# Editing a nanobody against a DUF86 domain-containing protein

The target is a DUF86 domain-containing protein from Planctomycetota.

Target sequence: MSSRSIPSMLHDLIHHAVRIRAVYESSGSQERFLSDGLSKDAVLWNFVVIGEVCVRLGDEFQSRHPDLPWRAVIAQRNLIAHGYDILDWNLLIRVIEHDVPDLIRMASAIAAGYGPPPTP

Starting nanobody, numbered sequentially rather than by an antibody scheme: QVQLVESGGGLVQAGGSLRLSCAASGRTFSINIMAWFRQAPGKEREFVAAVYGSGRTSYADSVKGRFTISRDNAKNTVFLQMNSLKPEDTAVYYCAARTDGGWLTLPGNYDYWGQGTQVTVSS

Structure prediction before any mutation:
């Protein structure tokens, strides 16, 4: 049985969401990002990881934090895994530009409530 | 089962202010997030601002510092105070609402929509 702690999973969520922003911003513009297959692949990988972390956090935790976009994050993972050829990158860029920073902010606030991560 | 009615739109000079209202009626207890979107001619509908049931707010970068969203939970009404208006703020403004977590900025993630109210900012 996995015994990953909630603070540890929240740190993973935040880490990978920050990576999405870093990759996107390093492209310099929306147009350059859309033309860069390697950057797009990196973003998709991080969305998949975030979705998996949200699943592992579980329904009970999710119900305690209803402001977060749990269903959307998990659905995005499923869409990438099963429908990569129909992804709407213009919509996904809107998510990257606003929803991902908002997710980072909200997840960080929750993580702060748990205090510093436990010592290994 | 939820109806949204916007009001407060109109014509205003650049630099001016307007306050939009959106009243929700029907089975409103299930609404978690209320938001404003806008659509200018020839452009796609874009996110402006949102307020969660918790009171948390979020703003598009283009309006941050100029617009303030607020919510009267007792009356299920959301307001958008728009200050320092610019000609590029000209659009039809739509109120939207949803019951559960979705992407904040994607119109398809909202369950209920108002009819829209026109805001025109003249230079």
């Amino acid at each position: 049985m996995s015994s990953r702690s909630i603070p540890s999973m929240l740190h993973d969520l935040i880490h990978h969401a920050v990576r999405i922003r870093a990759v996107y911003e390093s492209s310099g513009s929306q147009e350059r990002f859309l033309s860069d297959g390697l950057s797009k692949d990196a973003v998709l990988w991080n969305f998949v990881v975030i979705g998996e972390v949200c699943v592992r956090l579980g329904d009970e935790f999710q119900s305690r934090h209803p402001d977060l976009p749990w269903r959307a994050v998990i659905a995005q993972r499923n869409l990438i895994a099963h429908g990569y050829d129909i992804l709407d990158w213009n919509l996904l860029i809107r998510v990257i530009e606003h929803d991902v920073p908002d997710l980072i902010r909200m997840a960080s606030a929750i993580a702060a409530g748990y205090g510093p991560p436990p010592t290994p | 089962q939820v109806q949204l009615v916007e009001s407060g739109g109109g014509l205003v000079q650049a630099g001016g202010s307007l306050r939009l209202s959106c009243a929700a009626s029907g089975r409103t207890f299930s609404i978690n997030i209320m938001a404003w979107f806008r659509q200018a001619p020839g452009k796609e509908r874009e996110f402006v601002a949102a307020v969660y049931g918790s009171g948390r707010t979020s703003y598009a970068d283009s309006v941050k510092g100029r617009f303030t969203i607020s919510r009267d939970n007792a009356k299920n009404t959301v307001f958008l105070q728009m200050n320092s208006l610019k000609p590029e703020d000209t659009a039809v403004y739509y109120c939207a609402a949803r019951t559960d977590g979705g992407w904040l900025t994607l119109p398809g993630n909202y369950d209920y929509w108002g009819q829209g109210t026109q805001v025109t900012v003249s230079s």

The structures and the effect of every edit are inferred from computer predictions, not measured.

## R56Y/L106S/P107G

What does R56Y/L106S/P107G do to binding? It is predicted to impair it greatly, so the starting design remains the incumbent, the best so far.

In the binder's CDR2, Tyr56 rests against target Met106 as Arg56 did. In CDR3, Leu106 lay against target Leu91, Arg94 and Val95, whereas the small, polar Ser106 only grazes Leu91, and Gly107 makes no lasting contact. Binder framework residue Glu44 also loses its salt bridge to target Arg94. Lost hydrophobic packing is a plausible cause, though the edits are not tested separately.

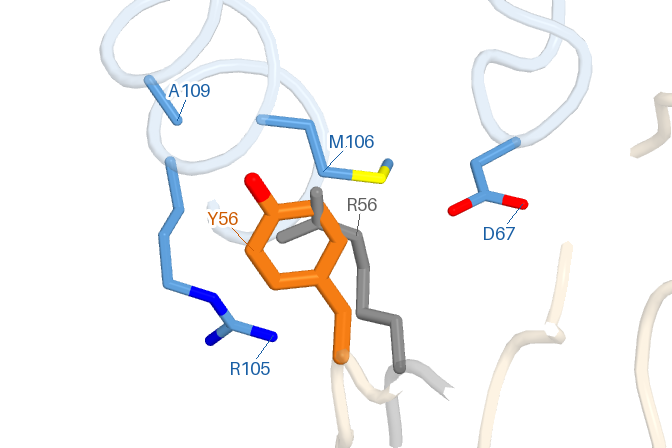
R56Y near target Asp67, Arg105 and Met106, with the old side chain in gray, the new one in orange and target residues in blue. These views use one predicted model apiece and draw its polar contacts as dashes; the text counts only contacts that most of the models share.

## Y52L

How would you describe the impact of Y52L on binding? Negative, according to the prediction.

The binder's Tyr52, in CDR2, leans on target Asp67 and hydrogen-bonds to target Asp102. Leucine preserves the first contact but has no hydroxyl to offer the carboxylate, which probably explains the decline.

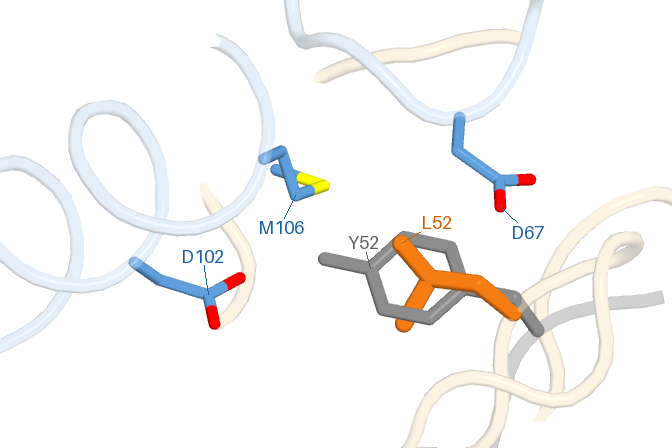
Y52L with target Asp67, Asp102 and Met106.

## T105Y

Does T105Y improve recognition of the target? No, predicted recognition worsens.

The binder's Thr105, in CDR3, sits against target His98 and Asp99, and hydrogen-bonds to Asp99 through both backbone and side chain. Tyrosine keeps the packing and backbone bond but loses the side-chain bond, presumably because its hydroxyl lies too far out. A new backbone bond between binder Gly101 and target Ala72 does not appear to compensate.

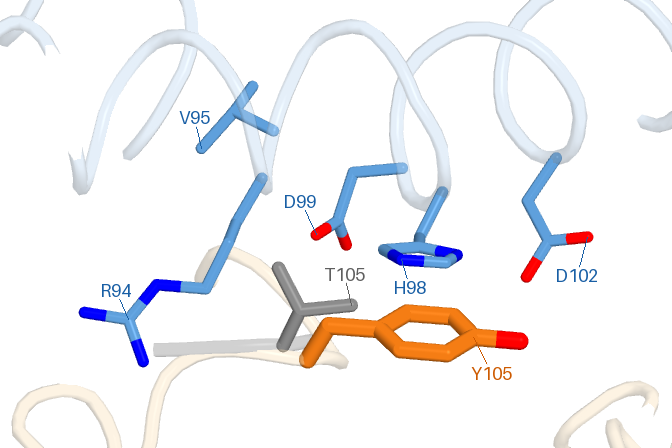
T105Y beside target Val95, His98 and Asp99.

## S54R/T57Y/S58G

Does binding rise after S54R/T57Y/S58G? No, it is expected to fall sharply.

In the incumbent's CDR2, Ser54 hydrogen-bonds to target Asp67, Ser58 does so to target His98, and Thr57 brushes target Arg105. The mutant cannot be placed reliably on the target, so its contacts are unknown. Removing both serine hydroxyls while adding bulk may spoil the loop's fit.

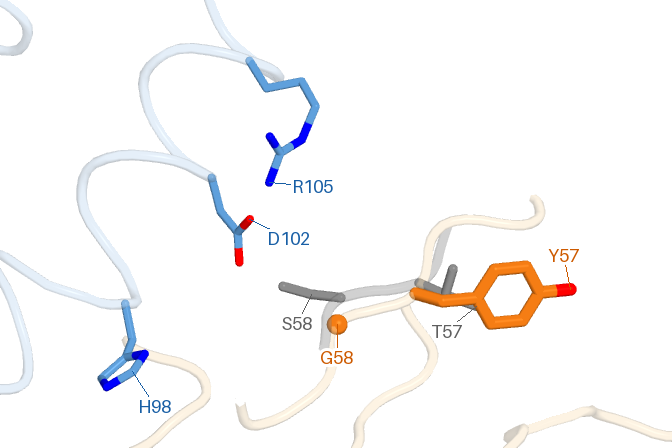
The T57Y/S58G edits near target His98, Asp102 and Arg105.

## R56K/D100E/T105I

What happens to binding with R56K/D100E/T105I? In the model, it suffers badly.

The incumbent's Arg56 contacts target Met106, its CDR3 residue Asp100 forms a salt bridge with target Arg71, and its Thr105 bonds to target Asp99. Lysine and glutamate conserve charge, while isoleucine removes a bonding hydroxyl. That makes T105I a suspect, but there is no trustworthy structure of this complex to check.

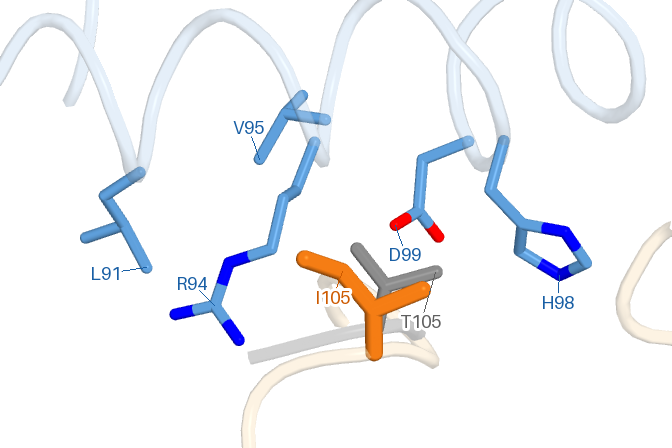
T105I among target Arg94, Val95, His98 and Asp99.

## Y59L/L104M/L106F

What impact would you expect from Y59L/L104M/L106F? A strongly negative one is predicted.

The binder's Leu59, in CDR2, gains a backbone hydrogen bond to target His98, which Tyr59 only skimmed. In CDR3, Met104 retains the backbone bond to target Asp99 and adds packing on target His98, Asp99 and Asp102. Binder Phe106, however, keeps target Leu91 while losing Arg94 and Val95. A flat ring may fit that patch less well than branched leucine, and the added contacts do not rescue the mutant.

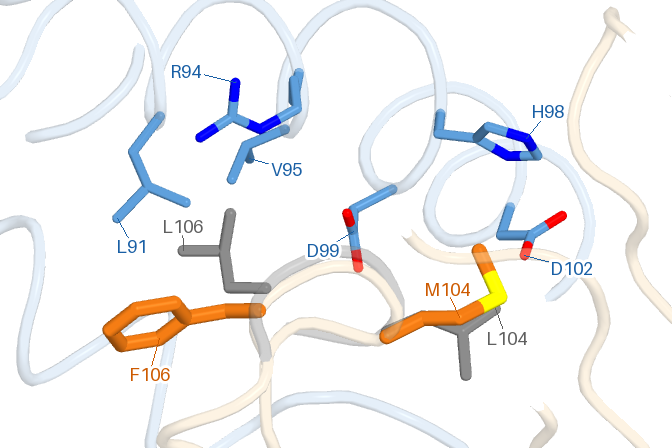
L104M/L106F with target Leu91, Arg94, Val95, His98, Asp99 and Asp102.

## R98M

Does R98M confer better recognition? Yes, computed recognition improves, and this mutant becomes the incumbent.

The binder's Arg98, in CDR3, had no stable contact with the target, and Met98 only just reaches target Arg71. The contacts therefore explain little. Removing a positive charge near that arginine may ease repulsion.

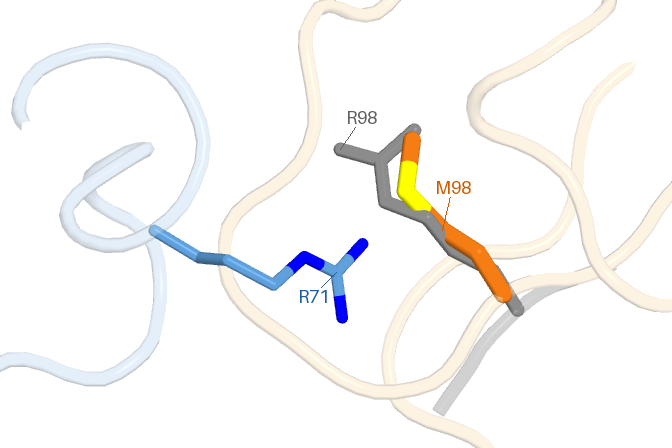
R98M near target Arg71.

## F29S/Y59H/D100E

Does binding go up when F29S/Y59H/D100E is added? Yes, it is predicted to rise, and these edits join R98M in the incumbent.

In the R98M design, binder Asp100 makes only glancing contact with target Arg71. The longer Glu100 packs against it and restores the salt bridge, while binder Tyr52 gains contact with target Met106. Binder position 29, in CDR1, has no steady contact before or after, and His59 skims target His98 as tyrosine did. Glutamate's reach is an attractive explanation, but no mutant isolates it.

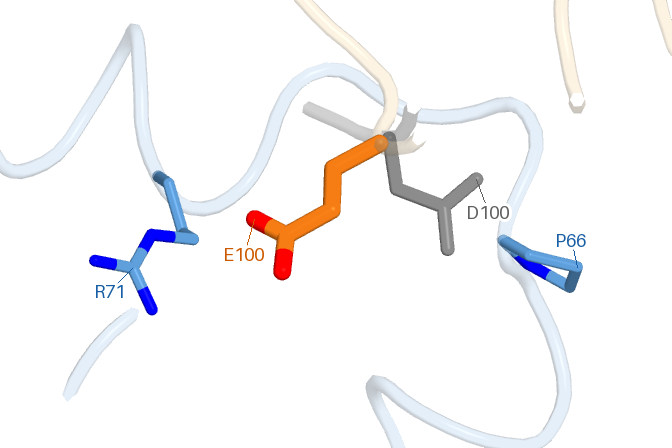
D100E with target Pro66 and Arg71.

## S58G

How does binding fare with S58G alone? It is severely impaired in the prediction.

The incumbent's Ser58 hydrogen-bonds to target His98 and Asp102. Glycine loses these bonds, and the binder's framework Phe47 comes away from His98 as well. This small hydroxyl seems to hold CDR2 against the target helix, although glycine's flexibility may also contribute.

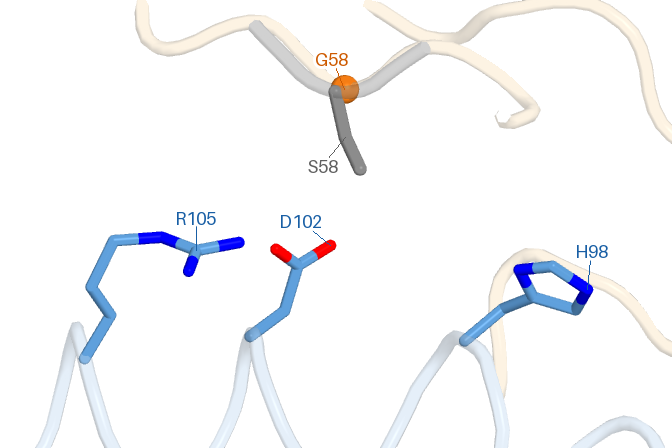
S58G beside target His98, Asp102 and Arg105.

## I33Y/T105N/L106W

How would you judge the effect of I33Y/T105N/L106W? The computed effect is heavily negative.

In the binder's CDR1, Tyr33 packs against target Asp67 and bonds to its backbone, where isoleucine hardly reached. Binder Asn105 keeps the hydrogen bonds to target Asp99 but loses packing on target His98. Binder Trp106 covers target Leu91 and Val95 without Arg94. The CDR3 losses may outweigh the CDR1 gain.

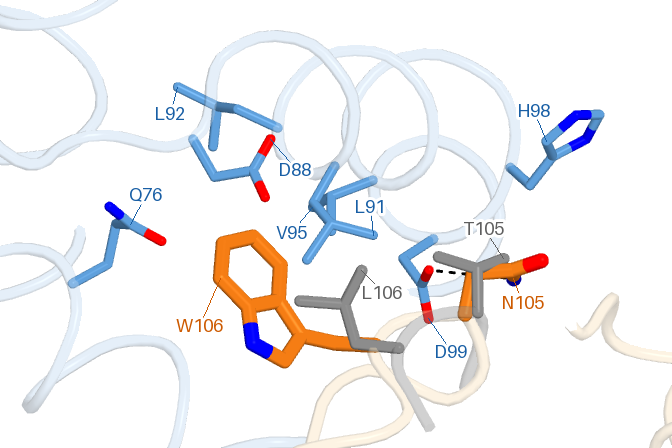
T105N/L106W among target Leu91, Val95, His98 and Asp99.

## T105D

Is the target better recognized with T105D? No, modelled recognition is much worse.

Binder Asp105 gains a salt bridge with target Arg94 and a hydrogen bond to target His98. Yet it replaces threonine's hydroxyl bond to target Asp99 with a nearby negative charge, which probably repels. Binder Ser58 also loses its bond to His98, and binder Leu106 its packing on Arg94. A new salt bridge has to be weighed against what it disturbs.

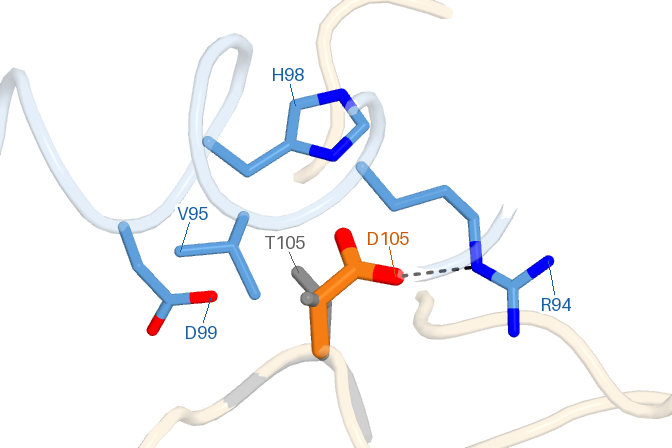
T105D with target Arg94, His98 and Asp99.

## G53P/R56K/E100Q

Does binding increase after G53P/R56K/E100Q? No, predicted binding stays about level, and the incumbent is kept.

In the binder's CDR2, Pro53 settles against target Pro66 and Asp67, where glycine only brushed Asp67, and Ser54 gains a backbone bond to that aspartate. Binder Lys56 avoids arginine's closeness to the positive target Arg105 but gives up target Met106. Binder Gln100 trades the salt bridge with target Arg71 for a hydrogen bond. Gains and losses may cancel, or each may matter little.

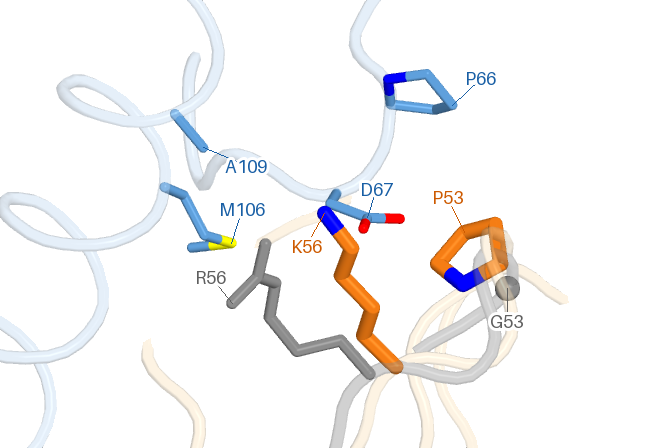
G53P/R56K near target Pro66, Asp67 and Met106.

## W103M

What does W103M mean for binding? It is expected to weaken it.

The binder's Trp103, in CDR3, nestles among target Phe47, Pro69, Ala72, Val73, Val95 and Asp99. Methionine retains all but target Phe47, and binder Leu106 slips off target Arg94. The slimmer side chain probably fills this largely hydrophobic pocket less completely.

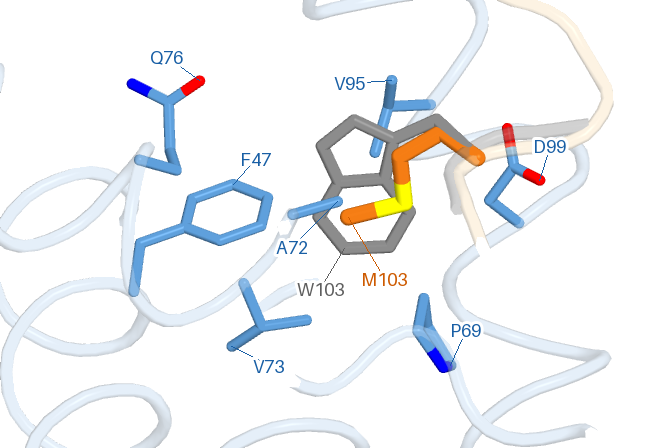
W103M among target Phe47, Pro69, Ala72, Val73, Val95 and Asp99.

## P107W

How would you rate the impact of P107W? Very negative, by the prediction.

The binder's Pro107, in CDR3, only grazes target Arg94, and the mutant has no dependable placement, so contacts cannot explain the result. Proline may shape the loop that presents binder Leu106, or tryptophan may simply lack room.

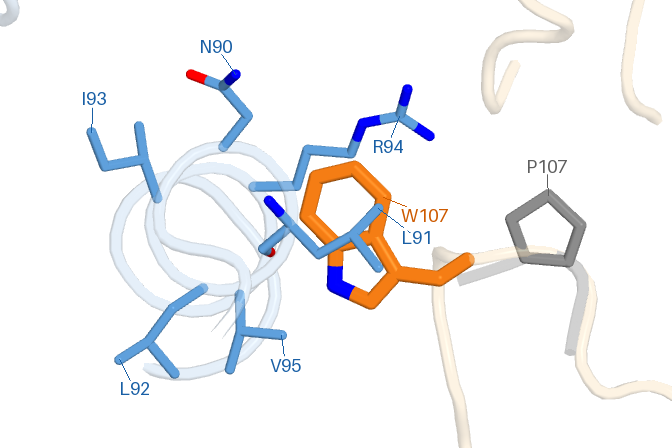
P107W, with the mutant laid onto the earlier design's pose, near target Leu91, Arg94 and Val95.

## N32S/E100H/L104Y

Does N32S/E100H/L104Y sharpen recognition? No, computed recognition deteriorates greatly.

In the binder's CDR1, Ser32 loses asparagine's bond to the backbone of target Pro66. Binder His100 touches target Arg71 without the salt bridge. Binder Tyr104 adds hydrogen bonds to target Asp102 and the His98 backbone, but binder Phe47 and Ser58 lose their contacts with His98, and binder Leu106 leaves target Arg94. The larger ring may displace its neighbors, though no single edit can be blamed.

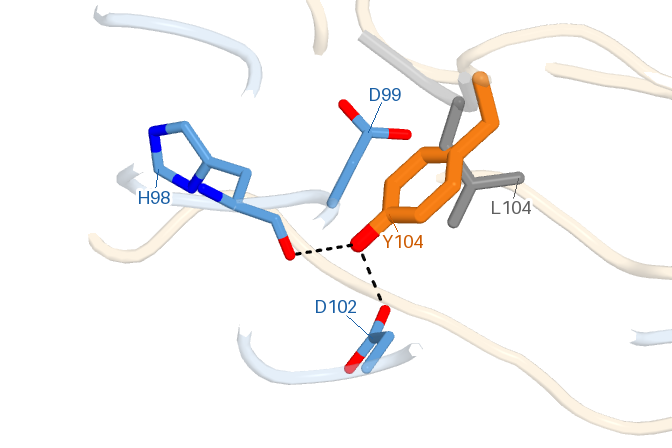
L104Y beside target His98, Asp99 and Asp102.

## S54L/E100Q/T105S

Does binding climb with S54L/E100Q/T105S? No, it is predicted to fall.

Binder Leu54 exchanges serine's side-chain bond to target Asp67 for packing and a backbone bond, and binder Gly53 adds a backbone bond there too. Binder Gln100 again hydrogen-bonds to target Arg71 in place of the salt bridge. Binder Ser105 keeps its bonds to target Asp99 but, lacking threonine's methyl group, no longer rests on target His98. That loss may matter, though the other edits could share responsibility.

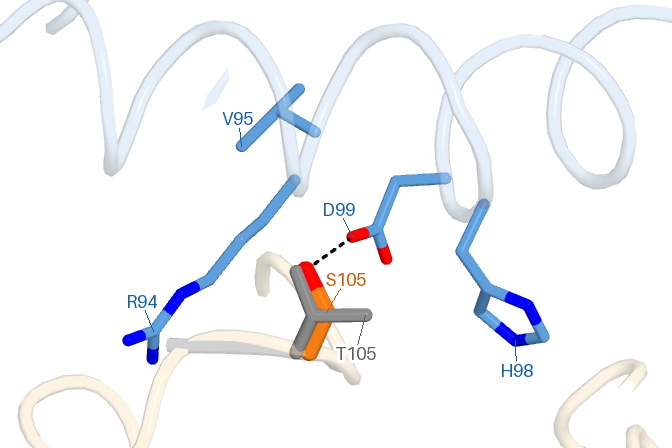
T105S with target Val95, His98 and Asp99.

## The resulting design

The best design carries F29S/Y59H/R98M/D100E. It is predicted to bind far better than the start, with a confidently modelled interface.

Final sequence: QVQLVESGGGLVQAGGSLRLSCAASGRTSSINIMAWFRQAPGKEREFVAAVYGSGRTSHADSVKGRFTISRDNAKNTVFLQMNSLKPEDTAVYYCAAMTEGGWLTLPGNYDYWGQGTQVTVSS

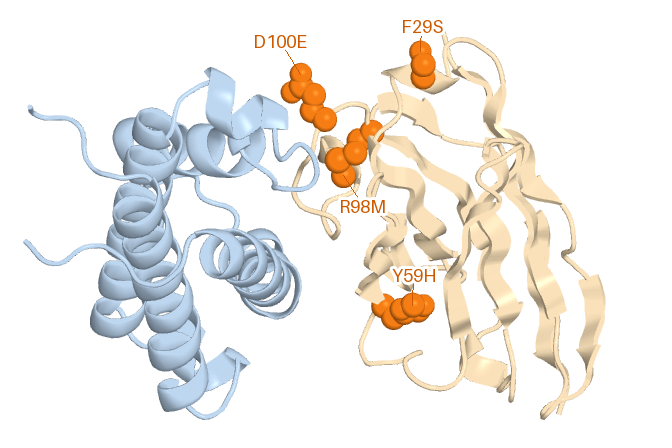
The whole final complex, with the target in pale blue, the binder in pale orange and the side chains changed by F29S/Y59H/R98M/D100E as orange spheres.

## What this target wants from a binder

In the binder's CDR3, the predictions favor a large aromatic Trp103 in the hydrophobic pocket, and a branched Leu106 against target Leu91, Arg94 and Val95. Between them, the backbones of binder residues 104 and 105 bond to target Asp99, while Thr105 combines a short-reach hydroxyl for Asp99 with packing on target His98. Near target Arg71, they favor neutral methionine over arginine at binder position 98. Binder Glu100 suits that arginine too, although glutamine is tolerated in one combination.

In CDR2, they favor the hydroxyls of binder Tyr52, facing target Asp102, and Ser58, facing target His98 and Asp102. The binder's framework supports these with Glu44 on target Arg94 and Phe47 on target His98.

The predictions disfavor glycine at binder position 58, an acid or a bulky ring at 105, and tryptophan at 107. Every mutant replacing binder Leu104 or Leu106 also fares much worse, though always alongside other edits. Above all, they discourage gaining new contacts at the cost of existing ones along the target helix from Leu91 to Asp102.